# Side-chain chemistry at an antibody interface with a DUF3870 protein

A surface that mixes acidic side chains, exposed backbone and nonpolar patches poses a problem of matching. An antibody must displace water from the nonpolar parts while supplying partners for the polar groups it covers. Here the surface belongs to the DUF3870 domain-containing protein of Thermanaerosceptrum fracticalcis, and the binder is an antibody Fv.

Target sequence: MRGGNIVLPSSNKNWYVVGHGKLPTDIPTAKFLDIVLIGLEIDPNTDLIVNAYCTLYTPLARNMIRKMMIGYNISSQAEEIIKQIETRFHAASQRAIIVAFKNACINYSKAKQKQLNK

Starting design: VH: EVQLQQSGPELVKPGASVKMSCKASGYTFTGSDMHWVKQKPGQGLEWIGYIALAKDITKYNEKFKGKATLTSDKSSSTAYMELSSLASEDSAVYYCARLQYSEDGIYWGQGTLVTVSA VL: NIMMTQSPSSLAVSAGEKVTMSCKSSQSHEFSFFGVLNLAWYQQKPGQSPKLLIYWRSKRASGVPDRFTGSGSGTDFTLTISSVQAEDLAVYYCHQIGSGSTFGGGTKLEIK

Modelled complex:
Amino acid sequence: MRGGNIVLPSSNKNWYVVGHGKLPTDIPTAKFLDIVLIGLEIDPNTDLIVNAYCTLYTPLARNMIRKMMIGYNISSQAEEIIKQIETRFHAASQRAIIVAFKNACINYSKAKQKQLNK
Amino acid sequence: EVQLQQSGPELVKPGASVKMSCKASGYTFTGSDMHWVKQKPGQGLEWIGYIALAKDITKYNEKFKGKATLTSDKSSSTAYMELSSLASEDSAVYYCARLQYSEDGIYWGQGTLVTVSA
Amino acid sequence: NIMMTQSPSSLAVSAGEKVTMSCKSSQSHEFSFFGVLNLAWYQQKPGQSPKLLIYWRSKRASGVPDRFTGSGSGTDFTLTISSVQAEDLAVYYCHQIGSGSTFGGGTKLEIK
Repeated sequence: MRGGNIVLPSSNKNWYVVGHGKLPTDIPTAKFLDIVLIGLEIDPNTDLIVNAYCTLYTPLARNMIRKMMIGYNISSQAEEIIKQIETRFHAASQRAIIVAFKNACINYSKAKQKQLNK
Repeated sequence: EVQLQQSGPELVKPGASVKMSCKASGYTFTGSDMHWVKQKPGQGLEWIGYIALAKDITKYNEKFKGKATLTSDKSSSTAYMELSSLASEDSAVYYCARLQYSEDGIYWGQGTLVTVSA
Repeated sequence: NIMMTQSPSSLAVSAGEKVTMSCKSSQSHEFSFFGVLNLAWYQQKPGQSPKLLIYWRSKRASGVPDRFTGSGSGTDFTLTISSVQAEDLAVYYCHQIGSGSTFGGGTKLEIK
């Protein structure tokens, strides 16, 4: 289901984290309440993003964002991902996507912190 | 066992270029980033950049843009660094390193000595 | 960008003494929480490549004696050697990944 948010298991070892962001309230159409979610499948042994999904309206936009995230190391290359979005994704949702991604980074770091404390 | 085997020492003239190698074994070469680090005699470690092998993307320390060029050959599991327009300040030991802080994933090559002499 | 400042730059002690060395980061940034998680300490003996001692601020790498302890929080980190041995003669570097890769200037340990 390409339009769904179901994460199919590709490995029992991978982690899943979610982040969200909200569009500015000054957008005047039916879109002014949009919430953007980013789901990331991450290999915790390498910190590589294995898969990504962003709740954008069109498959083209979703695939563009996915390509900007897959293969990057979230723990050392988060700024590179943001730079890609800032320089290549020219849409009203750009800032919301960046906020959602930062939120996912925080959630991943919390999960790693819990692993360290065990 | 993970090993990073670097090419032998180089004696070069000012203005020339040198290309050194780092052969990786004991892990999936494309599953990690390869970093390069400079150390002048009696001085500290200075990060040059990395090549992200999953994405074939390079990132450089600003000081080394135009000086260093990072490439790889996935079929031989070998990373390369080329230094151009060599000058006396480029005389140093150059390390390749796998710097992955998710588990026991940090390994250094033995270093390649580059001496620039008139 | 983050600067890592190590102190002291050098010290000399007798075998069996306790030593503590410090590493401070200059500032935090949006992803500095990854930097705290990715703080490492390296030992570099003369003529050798750096060897990992401590990662994730406080975890000892495999084969590292328990006399080596990493600690700290916020921007202040320490490496402690509880009873220095002759083979500990080295330069010690802290290292943080986040917004690039940043090394401290090193602390040289000599044994009297």

All structures and effects on binding described here come from computation, not from measurement. Residues are numbered sequentially along each chain, without an antibody numbering scheme, and binder residues are marked heavy or light. Each variant is built on and compared with the working design, the best one so far.

## CDR-L1 and the acidic side chains of the target

The predicted effect of heavy K59->F + light F33->M + light L37->F on affinity is strongly detrimental. In the starting design, heavy K59 forms a salt bridge with target E80, while light F33 and L37 rest against target C105 and S109, a helical turn apart. Phenylalanine cannot replace the lysine's charge, and both light substitutions change the shape presented to the helix. The variant has no reliable bound model, so the cause remains open.

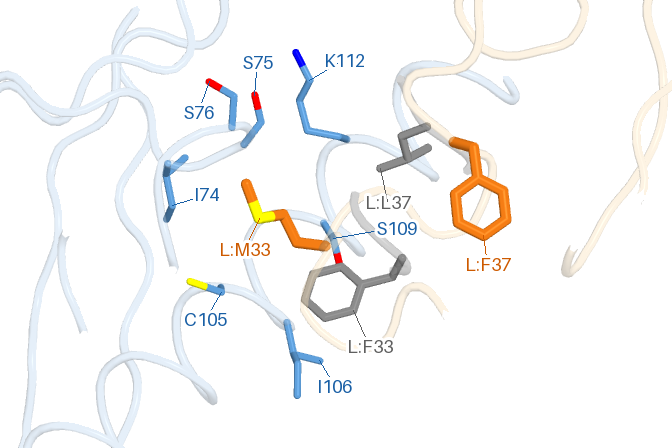
Light F33->M + light L37->F, overlaid on the earlier pose near target C105 and S109, with old side chains in gray, new ones in orange and target residues in blue. The close-ups each come from a single predicted structure, whose polar contacts are dashed; the discussion ignores those that don't recur across predictions.

Introducing heavy S102->R + light F34->L + light S99->R is predicted to lower binding. Heavy S102 and light S99 originally hydrogen-bond to target D47 and E79, respectively, and light F34 lies against target I74, S75, C105, Y108 and S109. Arginine complements an acid in charge but may be too long where serine already reaches, and leucine offers less surface than phenylalanine. Neither idea can be checked, because the variant's placement is uncertain.

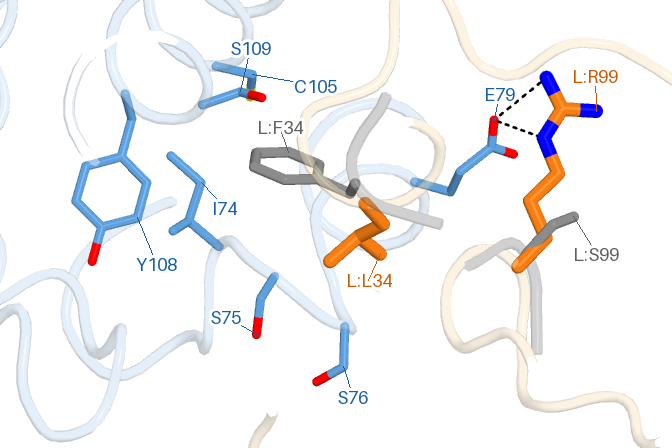
Light F34->L + light S99->R, with target I74, S75, E79, C105 and Y108.

Heavy S102->L + light F31->G + light F33->S is expected to weaken binding greatly. Leucine lacks the hydroxyl that heavy S102 offers target D47. The light substitutions remove one ring that meets target C105 and another that grazes target E79. No dependable pose emerges, although lost packing and a more flexible CDR-L1 are plausible costs. The starting design remains the working design.

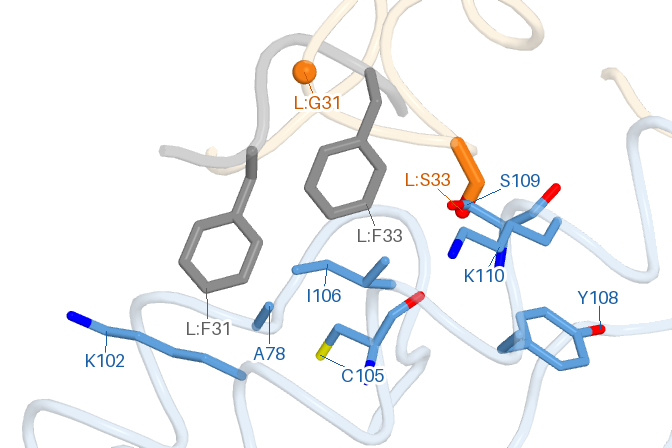
Light F31->G + light F33->S, overlaid on the earlier pose near target A78, K102, C105 and I106.

## CDR-H2 and the loop around target G71

For heavy G31->N + heavy A54->L + heavy K55->R, the computed effect on affinity is beneficial. Heavy G31 only skims target T46 and L48, whereas asparagine packs against both. Heavy A54 scarcely reaches target G71, whereas leucine covers it along with target I6, L8 and L48. Heavy R55 keeps the lysine's contact with target Y72 and its hydrogen bond to the target I70 backbone, adding a bond to the target K67 backbone and packing against target I6. Elsewhere, heavy K59 gains a salt bridge to target E79.

Leucine probably suits this aliphatic patch, and arginine's guanidinium group can span several backbone carbonyls, but the individual contributions are not separable. All three substitutions enter the working design.

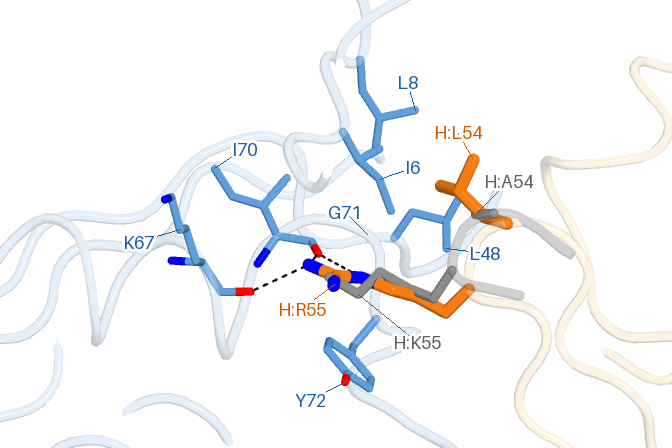
Heavy A54->L + heavy K55->R, with target I6, L8, L48, K67, I70, G71 and Y72.

Introducing heavy L54->P + heavy R55->P + heavy I57->V is predicted to lower binding sharply. The replaced residues cover the aliphatic patch, bond to the target backbone and lean on target Y72. Consecutive prolines remove the long side chains and may distort CDR-H2, while valine shortens the reach toward target Y72. With no trustworthy complex, these remain inferences.

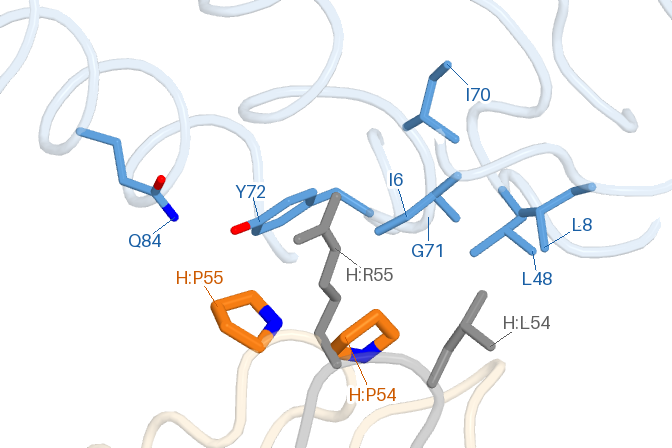
Heavy L54->P + heavy R55->P, with target I6, L8, L48, I70, G71 and Y72.

Heavy R55->F + light L37->M + light W56->H is expected to weaken binding severely. Phenylalanine cannot donate the hydrogen bonds that heavy R55 makes to the target backbone. Histidine is smaller and more polar than light W56, which lies against target K112 and L116, while light L37 has only a marginal contact with target S109 to lose. The new contacts cannot be modelled with confidence, and the variant is not kept.

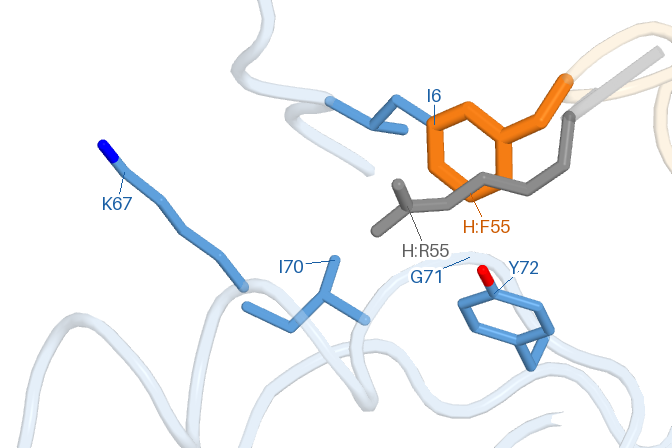
Heavy R55->F, overlaid on the earlier pose near target I6, K67, I70, G71 and Y72.

## The region around target Q77 and its flanking patches

The predicted effect of heavy D33->E + light F33->Y on affinity is beneficial. Heavy E33 hydrogen-bonds to target S76 and Q77, as the aspartate does. Light F33, which in the working design touches target A78, I82, K102 and C105, gives way to a tyrosine that retains only the last two. Heavy N31 also loses its packing against target T46. These contacts do not explain the gain, and neither substitution is tested alone. Both are carried forward.

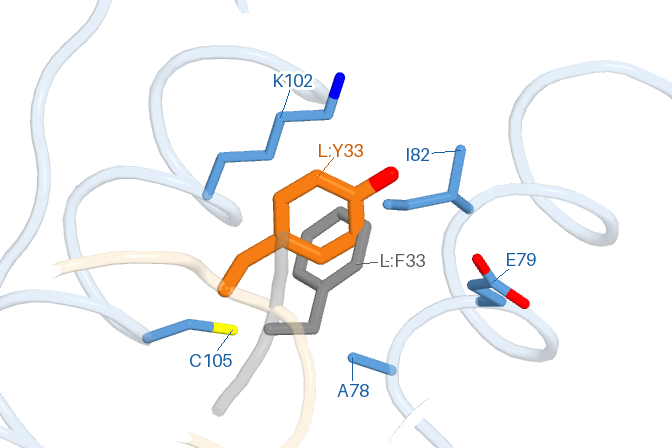
Light F33->Y, with target A78, E79, I82, K102 and C105.

Introducing heavy L54->E + light G35->L is predicted to lower binding. Heavy L54 contacts target M1, I6, L8, L48 and G71, of which glutamate keeps only the glycine. Light position 35 makes no stable contact before or after. Heavy Q100 loses its packing on target T46, while light E30 gains a salt bridge to target K102 and light F31 settles against target E79 and I82. Those gains apparently fail to offset placing a carboxylate at a nonpolar patch.

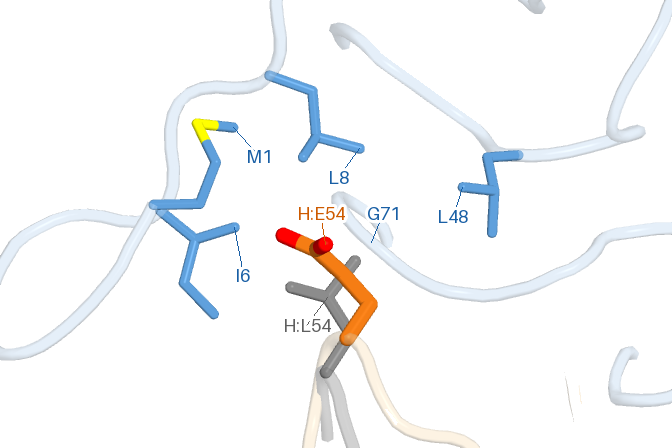
Heavy L54->E, with target M1, I6, L8, L48 and G71.

Heavy Y50->E + light L37->N is expected to weaken binding greatly. In the working design, heavy Y50 only brushes target S76 and Q77, and light L37 is similarly marginal at target S109 and Q113. Such light contacts do not account for the loss, and the variant's pose is unresolved. The tyrosine may support the surrounding loops, or an added acid near heavy E33 may be unfavorable.

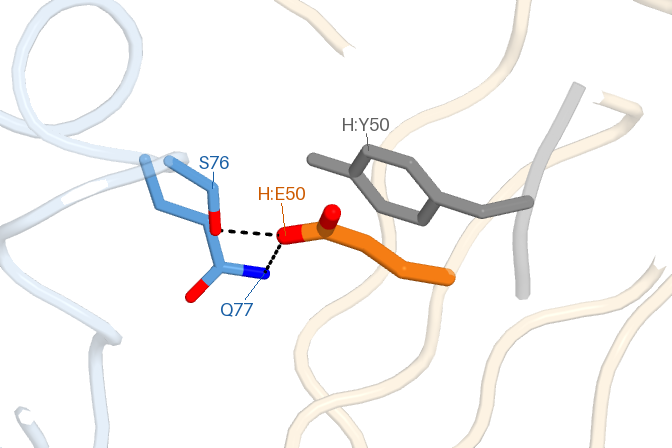
Heavy Y50->E, with target S76 and Q77.

For heavy R55->Y + light F31->Y + light Y55->F, the computed effect on affinity is strongly detrimental. Heavy Y55 bonds to the target I70 backbone and lies against target G71 and Y72, but lacks the arginine's contacts with target K67 and I6. Heavy E33 loses its bond to target Q77, and heavy L54 leaves target L48, suggesting a wider shift. The light chain merely gains a faint contact with target I106 at position 31 and loses one with target L116 at position 55.

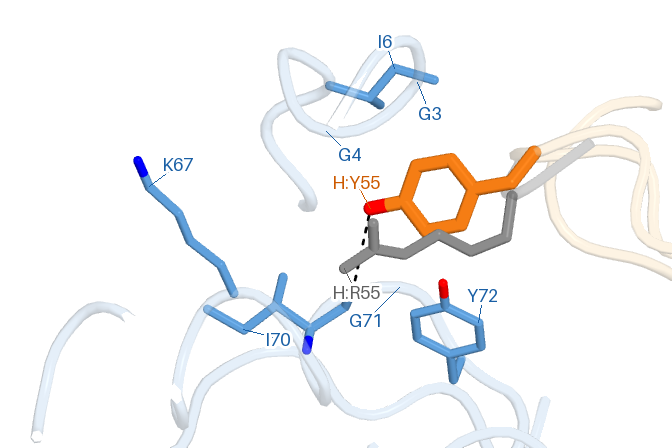
Heavy R55->Y, with target I6, K67, I70, G71 and Y72.

Introducing heavy A52->T + light S32->W is predicted to lower binding sharply. Heavy T52 presses against target Q77, which the alanine hardly reaches, but heavy L54 again loses target L48. Light W32 finds no lasting partner, where the serine grazes target I106. The branched threonine may nudge CDR-H2 off the aliphatic patch, although the bulky tryptophan could also be responsible.

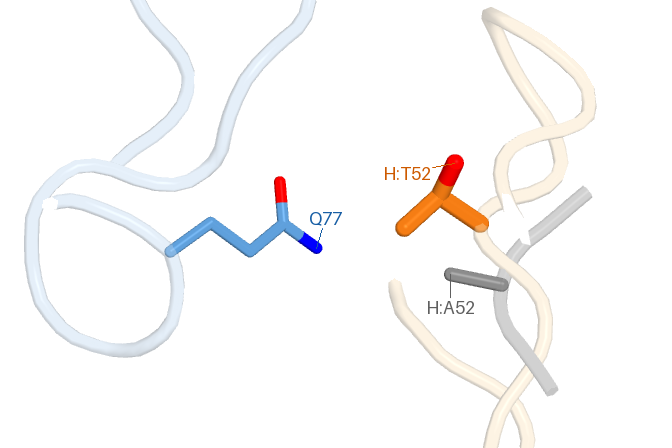
Heavy A52->T, with target Q77.

Heavy Y50->V + light Y55->F is expected to weaken binding severely. Heavy Y50 has only glancing contacts with target S76 and Q77, as light Y55 does with target L116, and no credible pose is available to explain the result. Both replacements of heavy Y50 accompany large predicted losses, consistent with a structural role for its ring, but neither is isolated. The working design is unchanged.

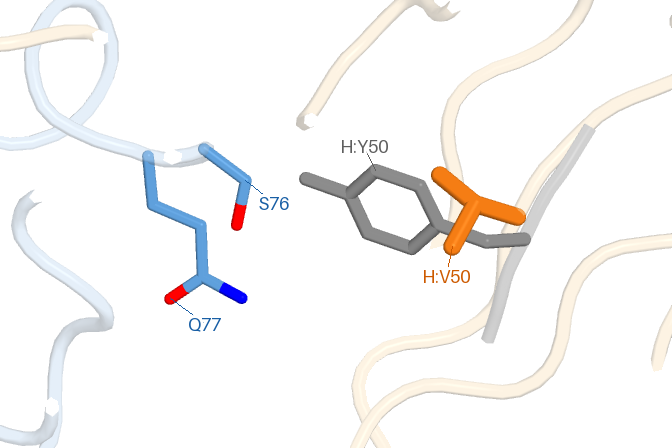
Heavy Y50->V, overlaid on the earlier pose near target S76 and Q77.

## CDR-H3 and the surrounding loops

The predicted effect of heavy I57->L + heavy Y101->G + light K59->N on affinity is beneficial. Heavy L57 keeps the isoleucine's contacts with target Y72 and Q77 and extends to target E80. Neither heavy Y101 nor light K59 engages the target steadily, whereas heavy G101 bonds to target D47 through its backbone and light N59 rests on target L116. Heavy E33 adds a hydrogen bond to target N73, and light F34 gains target A78 and I82. Removing unengaged bulk may let the loops sit closer. The three substitutions share the credit and join the working design.

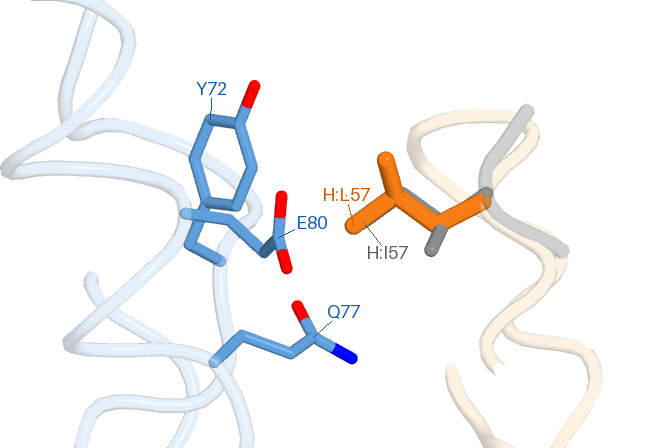
Heavy I57->L, with target Y72, Q77 and E80.

Introducing heavy S102->T + light F31->N + light I97->Y is predicted to lower binding. Heavy T102 firms up the serine's slight contact with target L116, but light N31 loses a faint contact with target E79, and light Y97 only skims target S76, where isoleucine packs. Light Y33 gains target C105, and light F34 exchanges target I82 for S75. The more telling changes are probably polar: heavy G101 loses its bond to target D47, and heavy K59 its salt bridge to target E80. The variant is not kept.

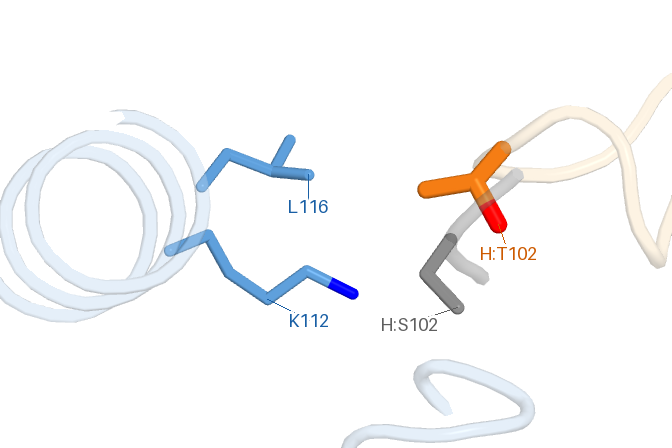
Heavy S102->T, with target K112 and L116.

## The whole interface

The best design carries heavy G31->N + D33->E + A54->L + K55->R + I57->L + Y101->G and light F33->Y + K59->N. It is predicted to bind far better than the starting design, with moderate confidence in the modelled interface.

Final design: VH: EVQLQQSGPELVKPGASVKMSCKASGYTFTNSEMHWVKQKPGQGLEWIGYIALLRDLTKYNEKFKGKATLTSDKSSSTAYMELSSLASEDSAVYYCARLQGSEDGIYWGQGTLVTVSA VL: NIMMTQSPSSLAVSAGEKVTMSCKSSQSHEFSYFGVLNLAWYQQKPGQSPKLLIYWRSNRASGVPDRFTGSGSGTDFTLTISSVQAEDLAVYYCHQIGSGSTFGGGTKLEIK

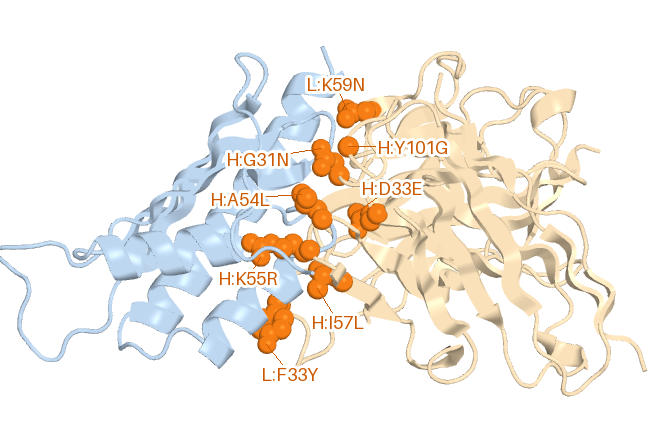
The whole final complex, with the target in pale blue, the binder in pale orange and side chains that differ from the start as orange spheres.

On the heavy chain, the predictions favor an aliphatic side chain at position 54 for target I6, L8 and L48, a long hydrogen-bond donor such as arginine at 55 for the target K67 and I70 backbone, and leucine at 57 against target Y72, Q77 and E80. Polar support comes from heavy E33 at target N73, S76 and Q77, heavy K59 at target E79 and E80, and heavy Q100 and G101 at target T46 and D47.

On the light chain, they favor aromatic residues at 33, 34 and 56 against the target helices bearing I82, C105 and K112, with isoleucine at 97 beside target S76 and a small hydroxyl at 99 for target E79.

The predictions argue against an acid at heavy 54, prolines at heavy 54 and 55, aromatic rings at heavy 55, removal of the charge at heavy 59 and replacement of heavy Y50. They also disfavor added bulk that gains a local contact while established ones are lost. Because every variant combines substitutions, each preference for a single position remains an inference.